# Designing a nanobody against major sperm protein

The target is major sperm protein from Clostridium botulinum.

Target sequence: MFNYCCQYCAQYCKNFFGTVGGGTYIEIINKTHLPIYFIVQYTLDVRTFTKKTSVFGYGKSGKIQFSQGSKNVCFNVLDNSTTPPKLITNVTLPVTKRSCYNLMPTSGRPQLVEFSC

Starting nanobody, numbered sequentially along the chain: EVQLVESGGGVVQPGGSLRLSCAASGFTLSSYDMYWYRQAAGIERELIASIFDNGFTIYVKSVKGRFTISRDNSENTMYLQMNSLRAEDTGLYYCAKGPPWDDDDDEEYPTDPDYWGQGTLVTVSS

The predicted pose of the binder on its target:
Amino acid sequence: MFNYCCQYCAQYCKNFFGTVGGGTYIEIINKTHLPIYFIVQYTLDVRTFTKKTSVFGYGKSGKIQFSQGSKNVCFNVLDNSTTPPKLITNVTLPVTKRSCYNLMPTSGRPQLVEFSC
Amino acid sequence: EVQLVESGGGVVQPGGSLRLSCAASGFTLSSYDMYWYRQAAGIERELIASIFDNGFTIYVKSVKGRFTISRDNSENTMYLQMNSLRAEDTGLYYCAKGPPWDDDDDEEYPTDPDYWGQGTLVTVSS
């Protein structure tokens, strides 16, 4: 099983807005009975950074903050009921923004459903 | 003292294989997230593969399916198996150690790997 994250792309290097780099975040609320966590990888300037949450269960949430100026933001949501953990889903944000999700159970693989923070 | 020493680089033809090693000393390698980066001439280092302390791995798209990161805890050594090599894989390959993992979400700025090896050169040419 292969896991993906975004590769830095030099052609994204211009920030047209001139805003001071503020914070933003990804938050996931776990609506499944799986023990989960997630890993965010992102590029700020020319470097790639990695952050991850602790494991959280049903009805709890995890939240990772990063700079609004970040690019190539992607995250992997993991089912920690096995060792090594199993990948539930991988998401690349089309635009760096505050992003909130419910991880919903299905008859198959759990699915992320975005909602307005 | 934390040290990371890469080895195994060399010259290969397209389609060939190499196995890089990253020997760690001064810390237990399996207790930290570990990374492989590469740097082609004239550009910045790019992260290509990660292995987390719990064994989960992540690859960038350009190497997925061709490269495999692994570790041997008894030798305190991380590896990068590189198959189906291409000319664009040419560069210096660095291993890097992640900082101690912190449950605290108070992060004003991103954290970098805290230690780096010296790099090992991989040249893929016909």
């Amino acid at each position: 099983m292969f896991n993906y994250c975004c590769q830095y792309c030099a052609q994204y290097c211009k920030n047209f807005f001139g805003t001071v780099g503020g914070g933003t975040y990804i938050e996931i609320i776990n609506k499944t009975h799986l023990p989960i966590y997630f890993i965010v990888q992102y590029t700020l300037d020319v470097r790639t950074f990695t952050k991850k949450t602790s494991v959280f269960g049903y009805g709890k949430s995890g939240k990772i903050q990063f700079s609004q100026g970040s690019k190539n933001v992607c995250f992997n949501v993991l089912d920690n009921s096995t060792t090594p953990p199993k990948l539930i889903t991988n998401v690349t944000l089309p635009v760096t923004k505050r992003s909130c999700y419910n991880l919903m159970p299905t008859s198959g693989r759990p699915q992320l459903v975005e909602f307005s923070c | 003292e934390v040290q990371l020493v890469e080895s195994g680089g060399g010259v290969v033809q397209p389609g060939g294989s190499l196995r890089l090693s990253c020997a760690a000393s001064g810390f237990t390698l399996s207790s930290y997230d570990m990374y492989w980066y590469r740097q082609a001439a004239g550009i910045e280092r790019e992260l290509i593969a990660s292995i987390f302390d719990n064994g989960f791995t992540i690859y960038v798209k350009s190497v997925k399916g061709r490269f495999t990161i692994s570790r041997d805890n008894s030798e305190n050594t991380m590896y990068l198996q590189m198959n189906s090599l291409r000319a664009e894989d040419t560069g210096l390959y660095y291993c890097a150690k992640g900082p101690p993992w912190d449950d605290d979400d108070d992060e004003e700025y991103p954290t970098d790997p805290d230690y780096w090896g010296q790099g090992t050169l991989v040249t893929v040419s016909s």

All structures and outcomes here are computed, and none has been confirmed by experiment.

## 1. D112T

What does D112T, in the binder's CDR3 loop, do to the starting design?

Prediction: It is computed to be unfavorable. D112 forms a salt bridge with target R47 and rests against target F49. Threonine removes the charge, but the mutant cannot be placed reliably, leaving the cause uncertain.

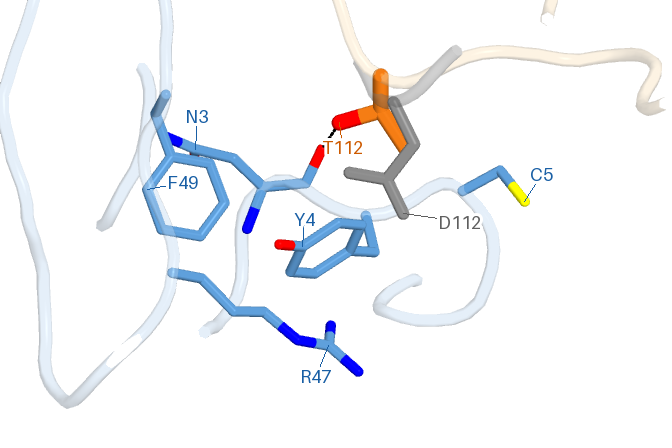
D112T, with the old side chain gray, the new one orange, and target residues including R47 and F49 blue. Only one of the repeated predictions is pictured each time, with dashes for its possible hydrogen bonds; a bond that most other predictions lack is treated as absent in the text.

## 2. T57Y

How does T57Y fare in CDR2?

Prediction: The mutation is predicted to weaken binding. T57 hydrogen-bonds to target N3 through its backbone. Tyrosine could make the same bond, so its bulk may be the difficulty.

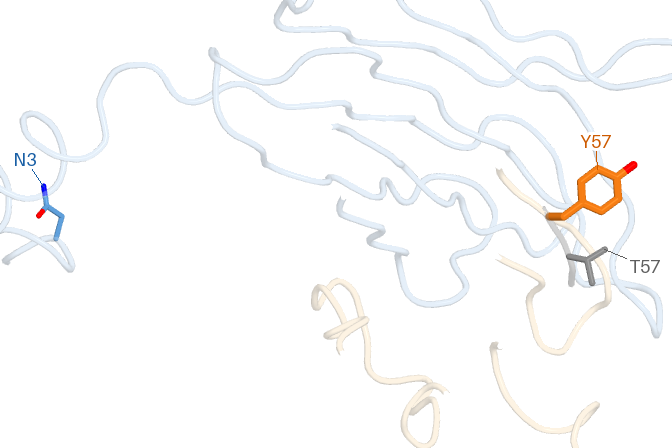
T57Y beside target N3.

## 3. F52L

What follows from F52L in CDR2?

Prediction: Leucine is predicted to destabilize the complex. F52 lies against target I39 and T50, and the mutant has no dependable pose. A flat ring may cover this strand surface better than a smaller, branched side chain.

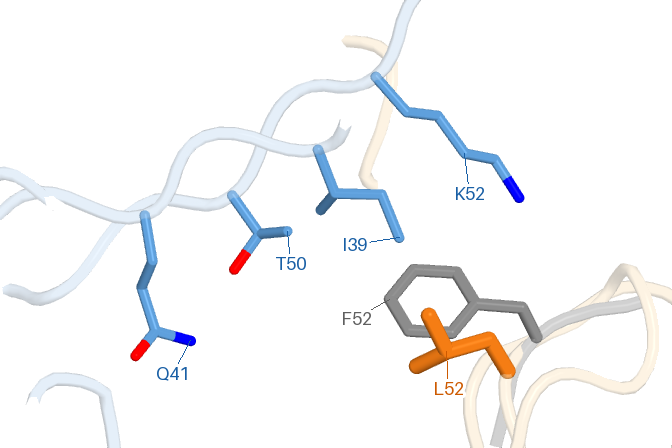
F52L with target I39, Q41, T50 and K52.

## 4. N54F, Y59S, D112I

What happens when N54F and Y59S in CDR2 join D112I in CDR3?

Prediction: Together they are predicted to be harmful. In the parent sequence, N54 hydrogen-bonds to target Y37, Y59 pairs its backbone with target N3 and C5, and D112 bridges to target R47. Two polar partners become hydrophobic, though no single mutation can be blamed.

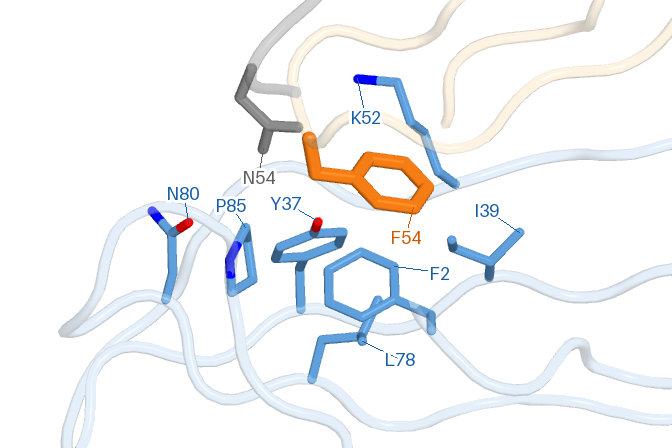
N54F with nearby target residues, including Y37, N80 and P85.

## 5. N54T, E107D, D112T

How do N54T, E107D and D112T act together?

Prediction: The combination is computed to be unfavorable. N54 touches target Y37 and P85, while E107 in CDR3 only grazes target K51. D112T was already unfavorable alone in this parent sequence, so the other two cannot be judged.

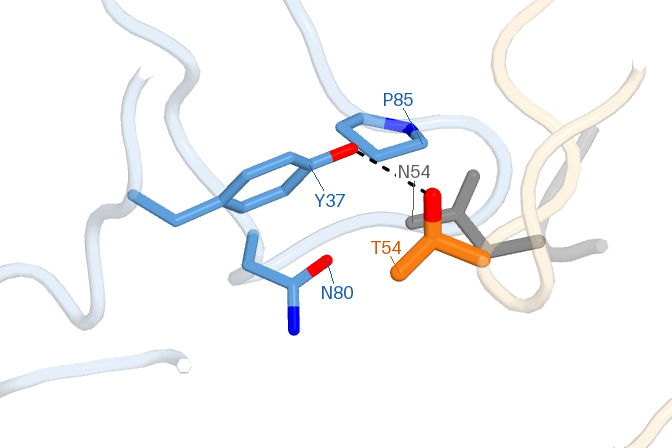
N54T with target Y37, N80 and P85.

## 6. P110D

What is the effect of P110D in CDR3?

Prediction: It is predicted to be harmless, with no gain, and is not kept. P110 sits against target L44 and F49, whereas aspartate finds no lasting partner. That packing seems to contribute little.

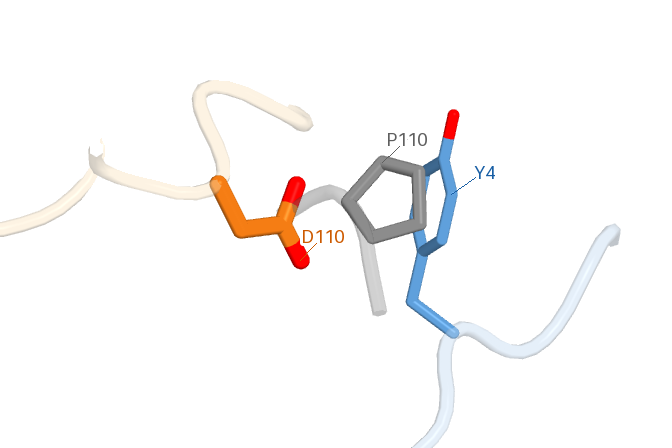
P110D near target Y4, with the old binder laid onto the new pose.

## 7. F56M

How does the complex respond to F56M in CDR2?

Prediction: Binding is predicted to weaken. F56 nestles among target N3, I39, L78 and L87. This largely hydrophobic patch may prefer a rigid ring to flexible methionine, although the mutant's placement is unclear.

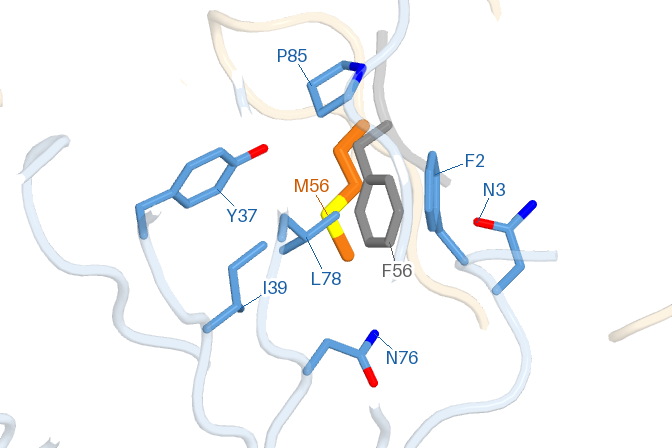
F56M among target residues including N3, I39 and L78.

## 8. Y59I

Does Y59I in CDR2 make a difference?

Prediction: It is computed to be neutral, and the parent sequence stays. Y59 forms backbone hydrogen bonds with target N3 and C5, while I59 holds no consistent contact. The contacts do not explain why this loss is tolerated.

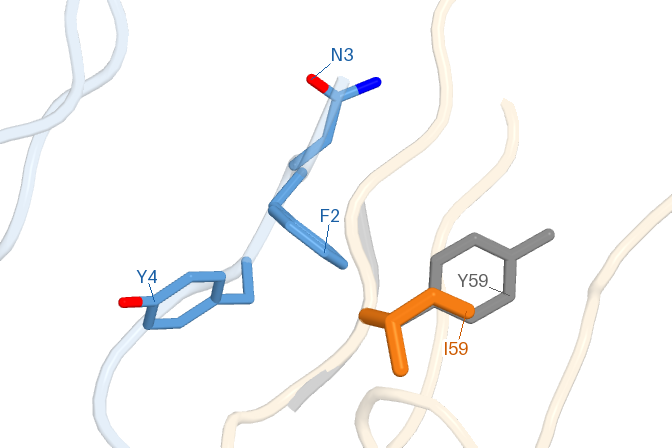
Y59I with target F2, N3 and Y4.

## 9. D33N, T57N, T111V

What comes of D33N, T57N and T111V, one in each CDR?

Prediction: The trio is predicted to destabilize the complex. D33 forms a salt bridge with target K52, T57 bonds to target N3, and T111 brushes target F49. Neutralizing D33 is a plausible cause, but it is not tested alone.

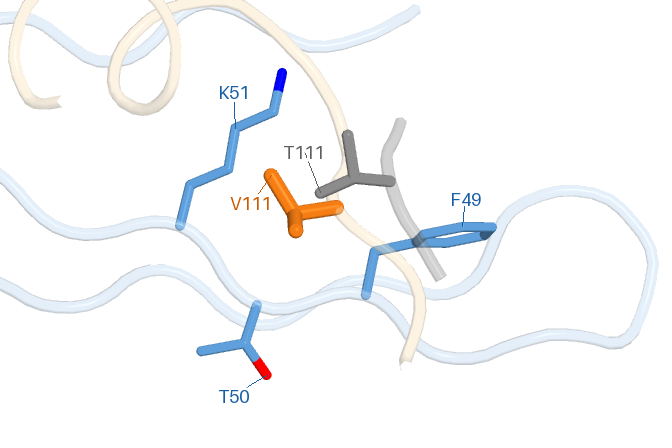
T111V near target F49, T50 and K51, with the mutant laid onto the earlier design's pose.

## 10. S50L, N54W, Y59L

What do S50L, N54W and Y59L do in CDR2?

Prediction: They are predicted to weaken binding. S50 and N54 hydrogen-bond to target Q41 and Y37 respectively, and Y59 pairs with the target backbone. Larger, greasier residues may fit the two polar sites poorly, but no reliable pose confirms this.

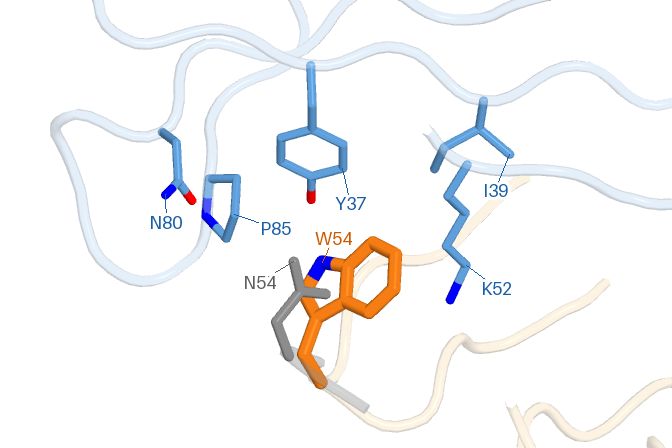
N54W with target residues including Y37, N80 and P85.

## 11. P99G

What does P99G change in CDR3?

Prediction: Glycine is predicted to strengthen binding, and this mutant becomes the parent sequence. Neither residue keeps contact with the target. Elsewhere, binder Y109 gains a backbone hydrogen bond with target K52 and packing against target K52 and T53, while binder D112 loses its salt bridge to target R47. Removing proline's constraint probably lets the loop settle along the target strand.

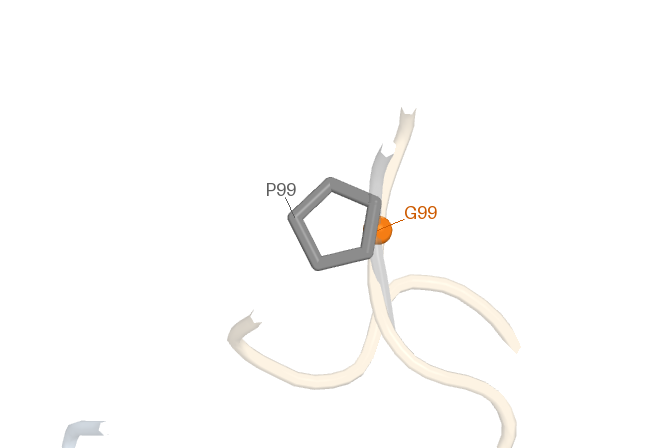
P99G, with no target residue close enough to be drawn.

## 12. N54D

How does N54D fare in CDR2?

Prediction: It is computed to be favorable and is carried forward with P99G. Like asparagine, aspartate hydrogen-bonds to target Y37 and touches target P85. The unchanged contacts leave the gain unexplained, though a charged acceptor of similar shape may suit the tyrosine hydroxyl better.

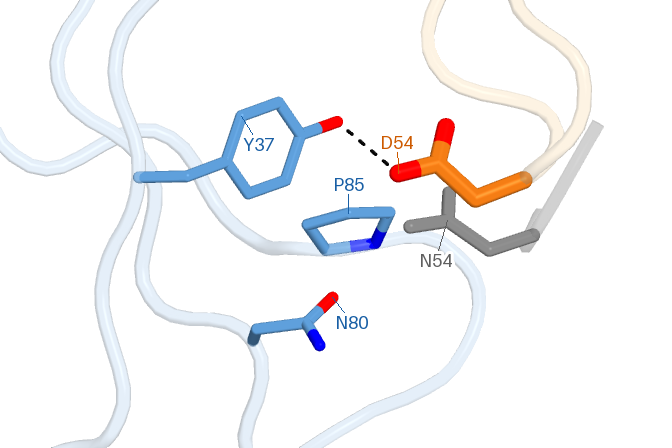
N54D with target Y37, N80 and P85.

## 13. Y109V

What happens with Y109V in CDR3?

Prediction: Valine is predicted to be harmless but is not adopted. The ring's packing against target K52, T53 and S54 disappears, while the backbone bond to target K52 survives. This suggests that the main chain matters most here.

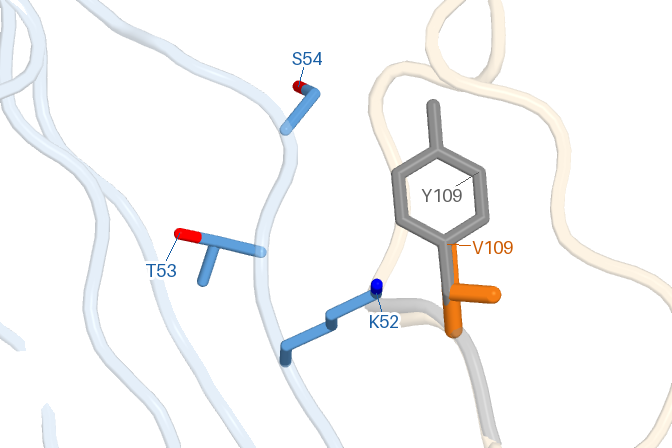
Y109V with target K52, T53 and S54.

## 14. D112A

What does D112A do to the parent sequence?

Prediction: Alanine is predicted to be harmful. D112 now touches target F49 and hydrogen-bonds to the backbone of target T50, whereas A112 merely skims target R47. Binder E108 also loses its salt bridge to target K51, and binder Y109 its backbone bond to target K52. A hydrogen-bonding side chain at 112 may anchor this whole stretch.

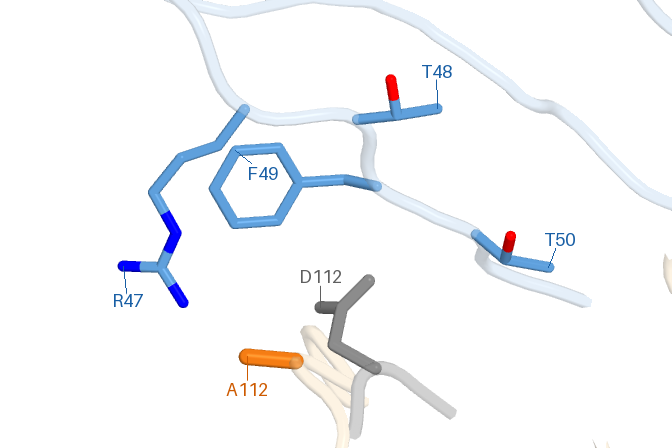
D112A with target R47, T48, F49 and T50.

## 15. D54T, I58L, Y109R

How do D54T and I58L in CDR2 combine with Y109R in CDR3?

Prediction: They are predicted to destabilize the complex greatly. D54 bonds to target Y37, I58 leans on target I39 and Q41, and Y109 lies along target K52. Arginine might be repelled by that lysine, but the effects cannot be separated.

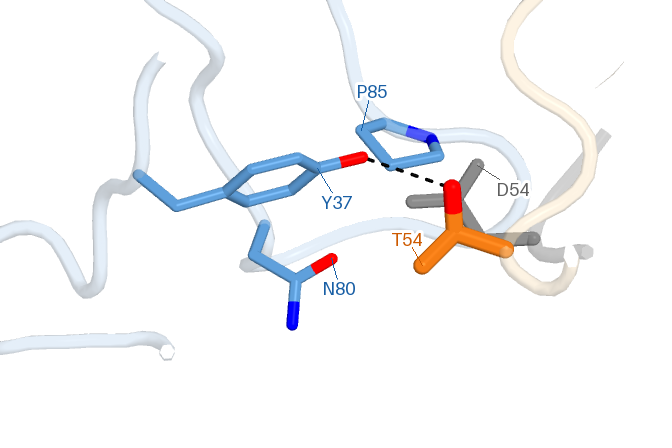
D54T with target Y37, N80 and P85.

## 16. F52H, D54T, I58L

What about F52H, D54T and I58L, all in CDR2?

Prediction: This mutant is computed to be strongly unfavorable. Histidine brings polarity where F52 meets target I39 and T50. D54T and I58L also appear in the previous mutant, which casts suspicion on them without isolating either.

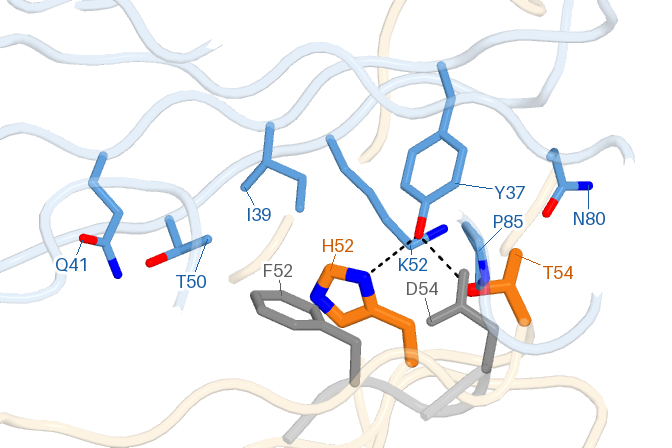
D54T and F52H with target residues including Y37, I39, T50 and P85.

## 17. P110N, T111V, D112T

What results from the adjacent CDR3 mutations P110N, T111V and D112T?

Prediction: They are predicted to strengthen binding greatly, and all three enter the parent sequence. N110 touches target K51, as proline did. V111 keeps a backbone bond with target T50 and adds packing against target T50 and K52. T112 retains aspartate's contacts with target F49 and T50 and adds a backbone bond to the latter. Binder W101 loses contact with target K52.

Valine and threonine favor extended strands, and removing proline may ease pairing with the target. No mutation earns sole credit, and since D112T was unfavorable in the starting design, its effect appears to depend on context.

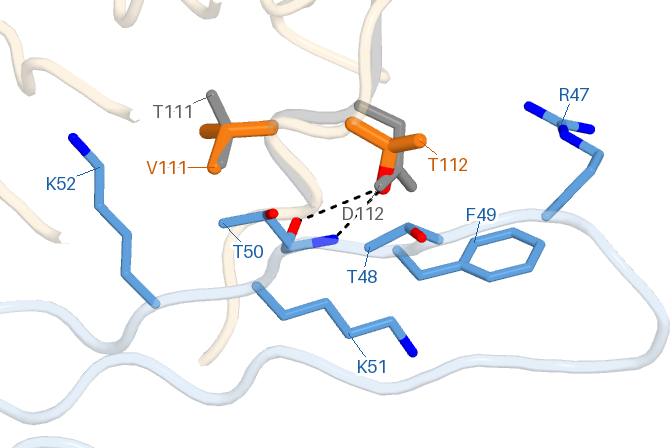
D112T and T111V beside the target strand from R47 to K52.

## 18. I58V, E108W, V111Q

How does I58V in CDR2 fare alongside E108W and V111Q in CDR3?

Prediction: The set is predicted to be very harmful and is dropped. I58 contacts target N3, Y4, I39 and N76, and V111 contacts target T50 and K52. E108 forms a salt bridge with target K51 and bonds to the backbone of target Q65. Tryptophan cannot supply that charge, though any of the three mutations may contribute.

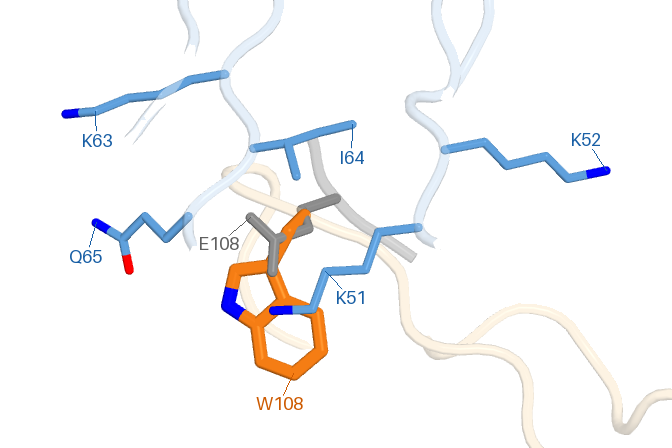
E108W with target residues including K51, I64 and Q65.

## What this target wants from a binder

The best design carries N54D, P99G, P110N, T111V and D112T, and is predicted to bind far more strongly than the start.

Final sequence: EVQLVESGGGVVQPGGSLRLSCAASGFTLSSYDMYWYRQAAGIERELIASIFDDGFTIYVKSVKGRFTISRDNSENTMYLQMNSLRAEDTGLYYCAKGGPWDDDDDEEYNVTPDYWGQGTLVTVSS

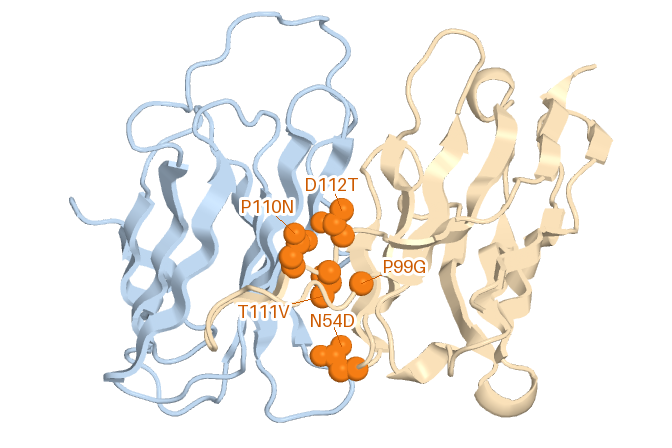
The final complex, with the target pale blue, the binder pale orange, and side chains that differ from the start as orange spheres.

The predictions favor aromatic rings at binder positions 52 and 56, around target I39, and aspartate at 54, facing target Y37. The best design also retains binder I58, the small polar S50 by target Q41, and acidic D33, D53 and E108 against the target's lysines K51 and K52, although none of these is tested alone.

In CDR3, the predictions favor backbone pairing with target T50 and K52. That arrangement goes with glycine at binder position 99 and with asparagine, valine and threonine together at 110 to 112. Position 109 tolerates valine in the context tested.

The predictions argue against leucine at binder position 52, methionine at 56, tyrosine at 57 and alanine at 112. Combinations that place bulky hydrophobic residues at polar positions 50, 54 or 108 are also computed to be unfavorable.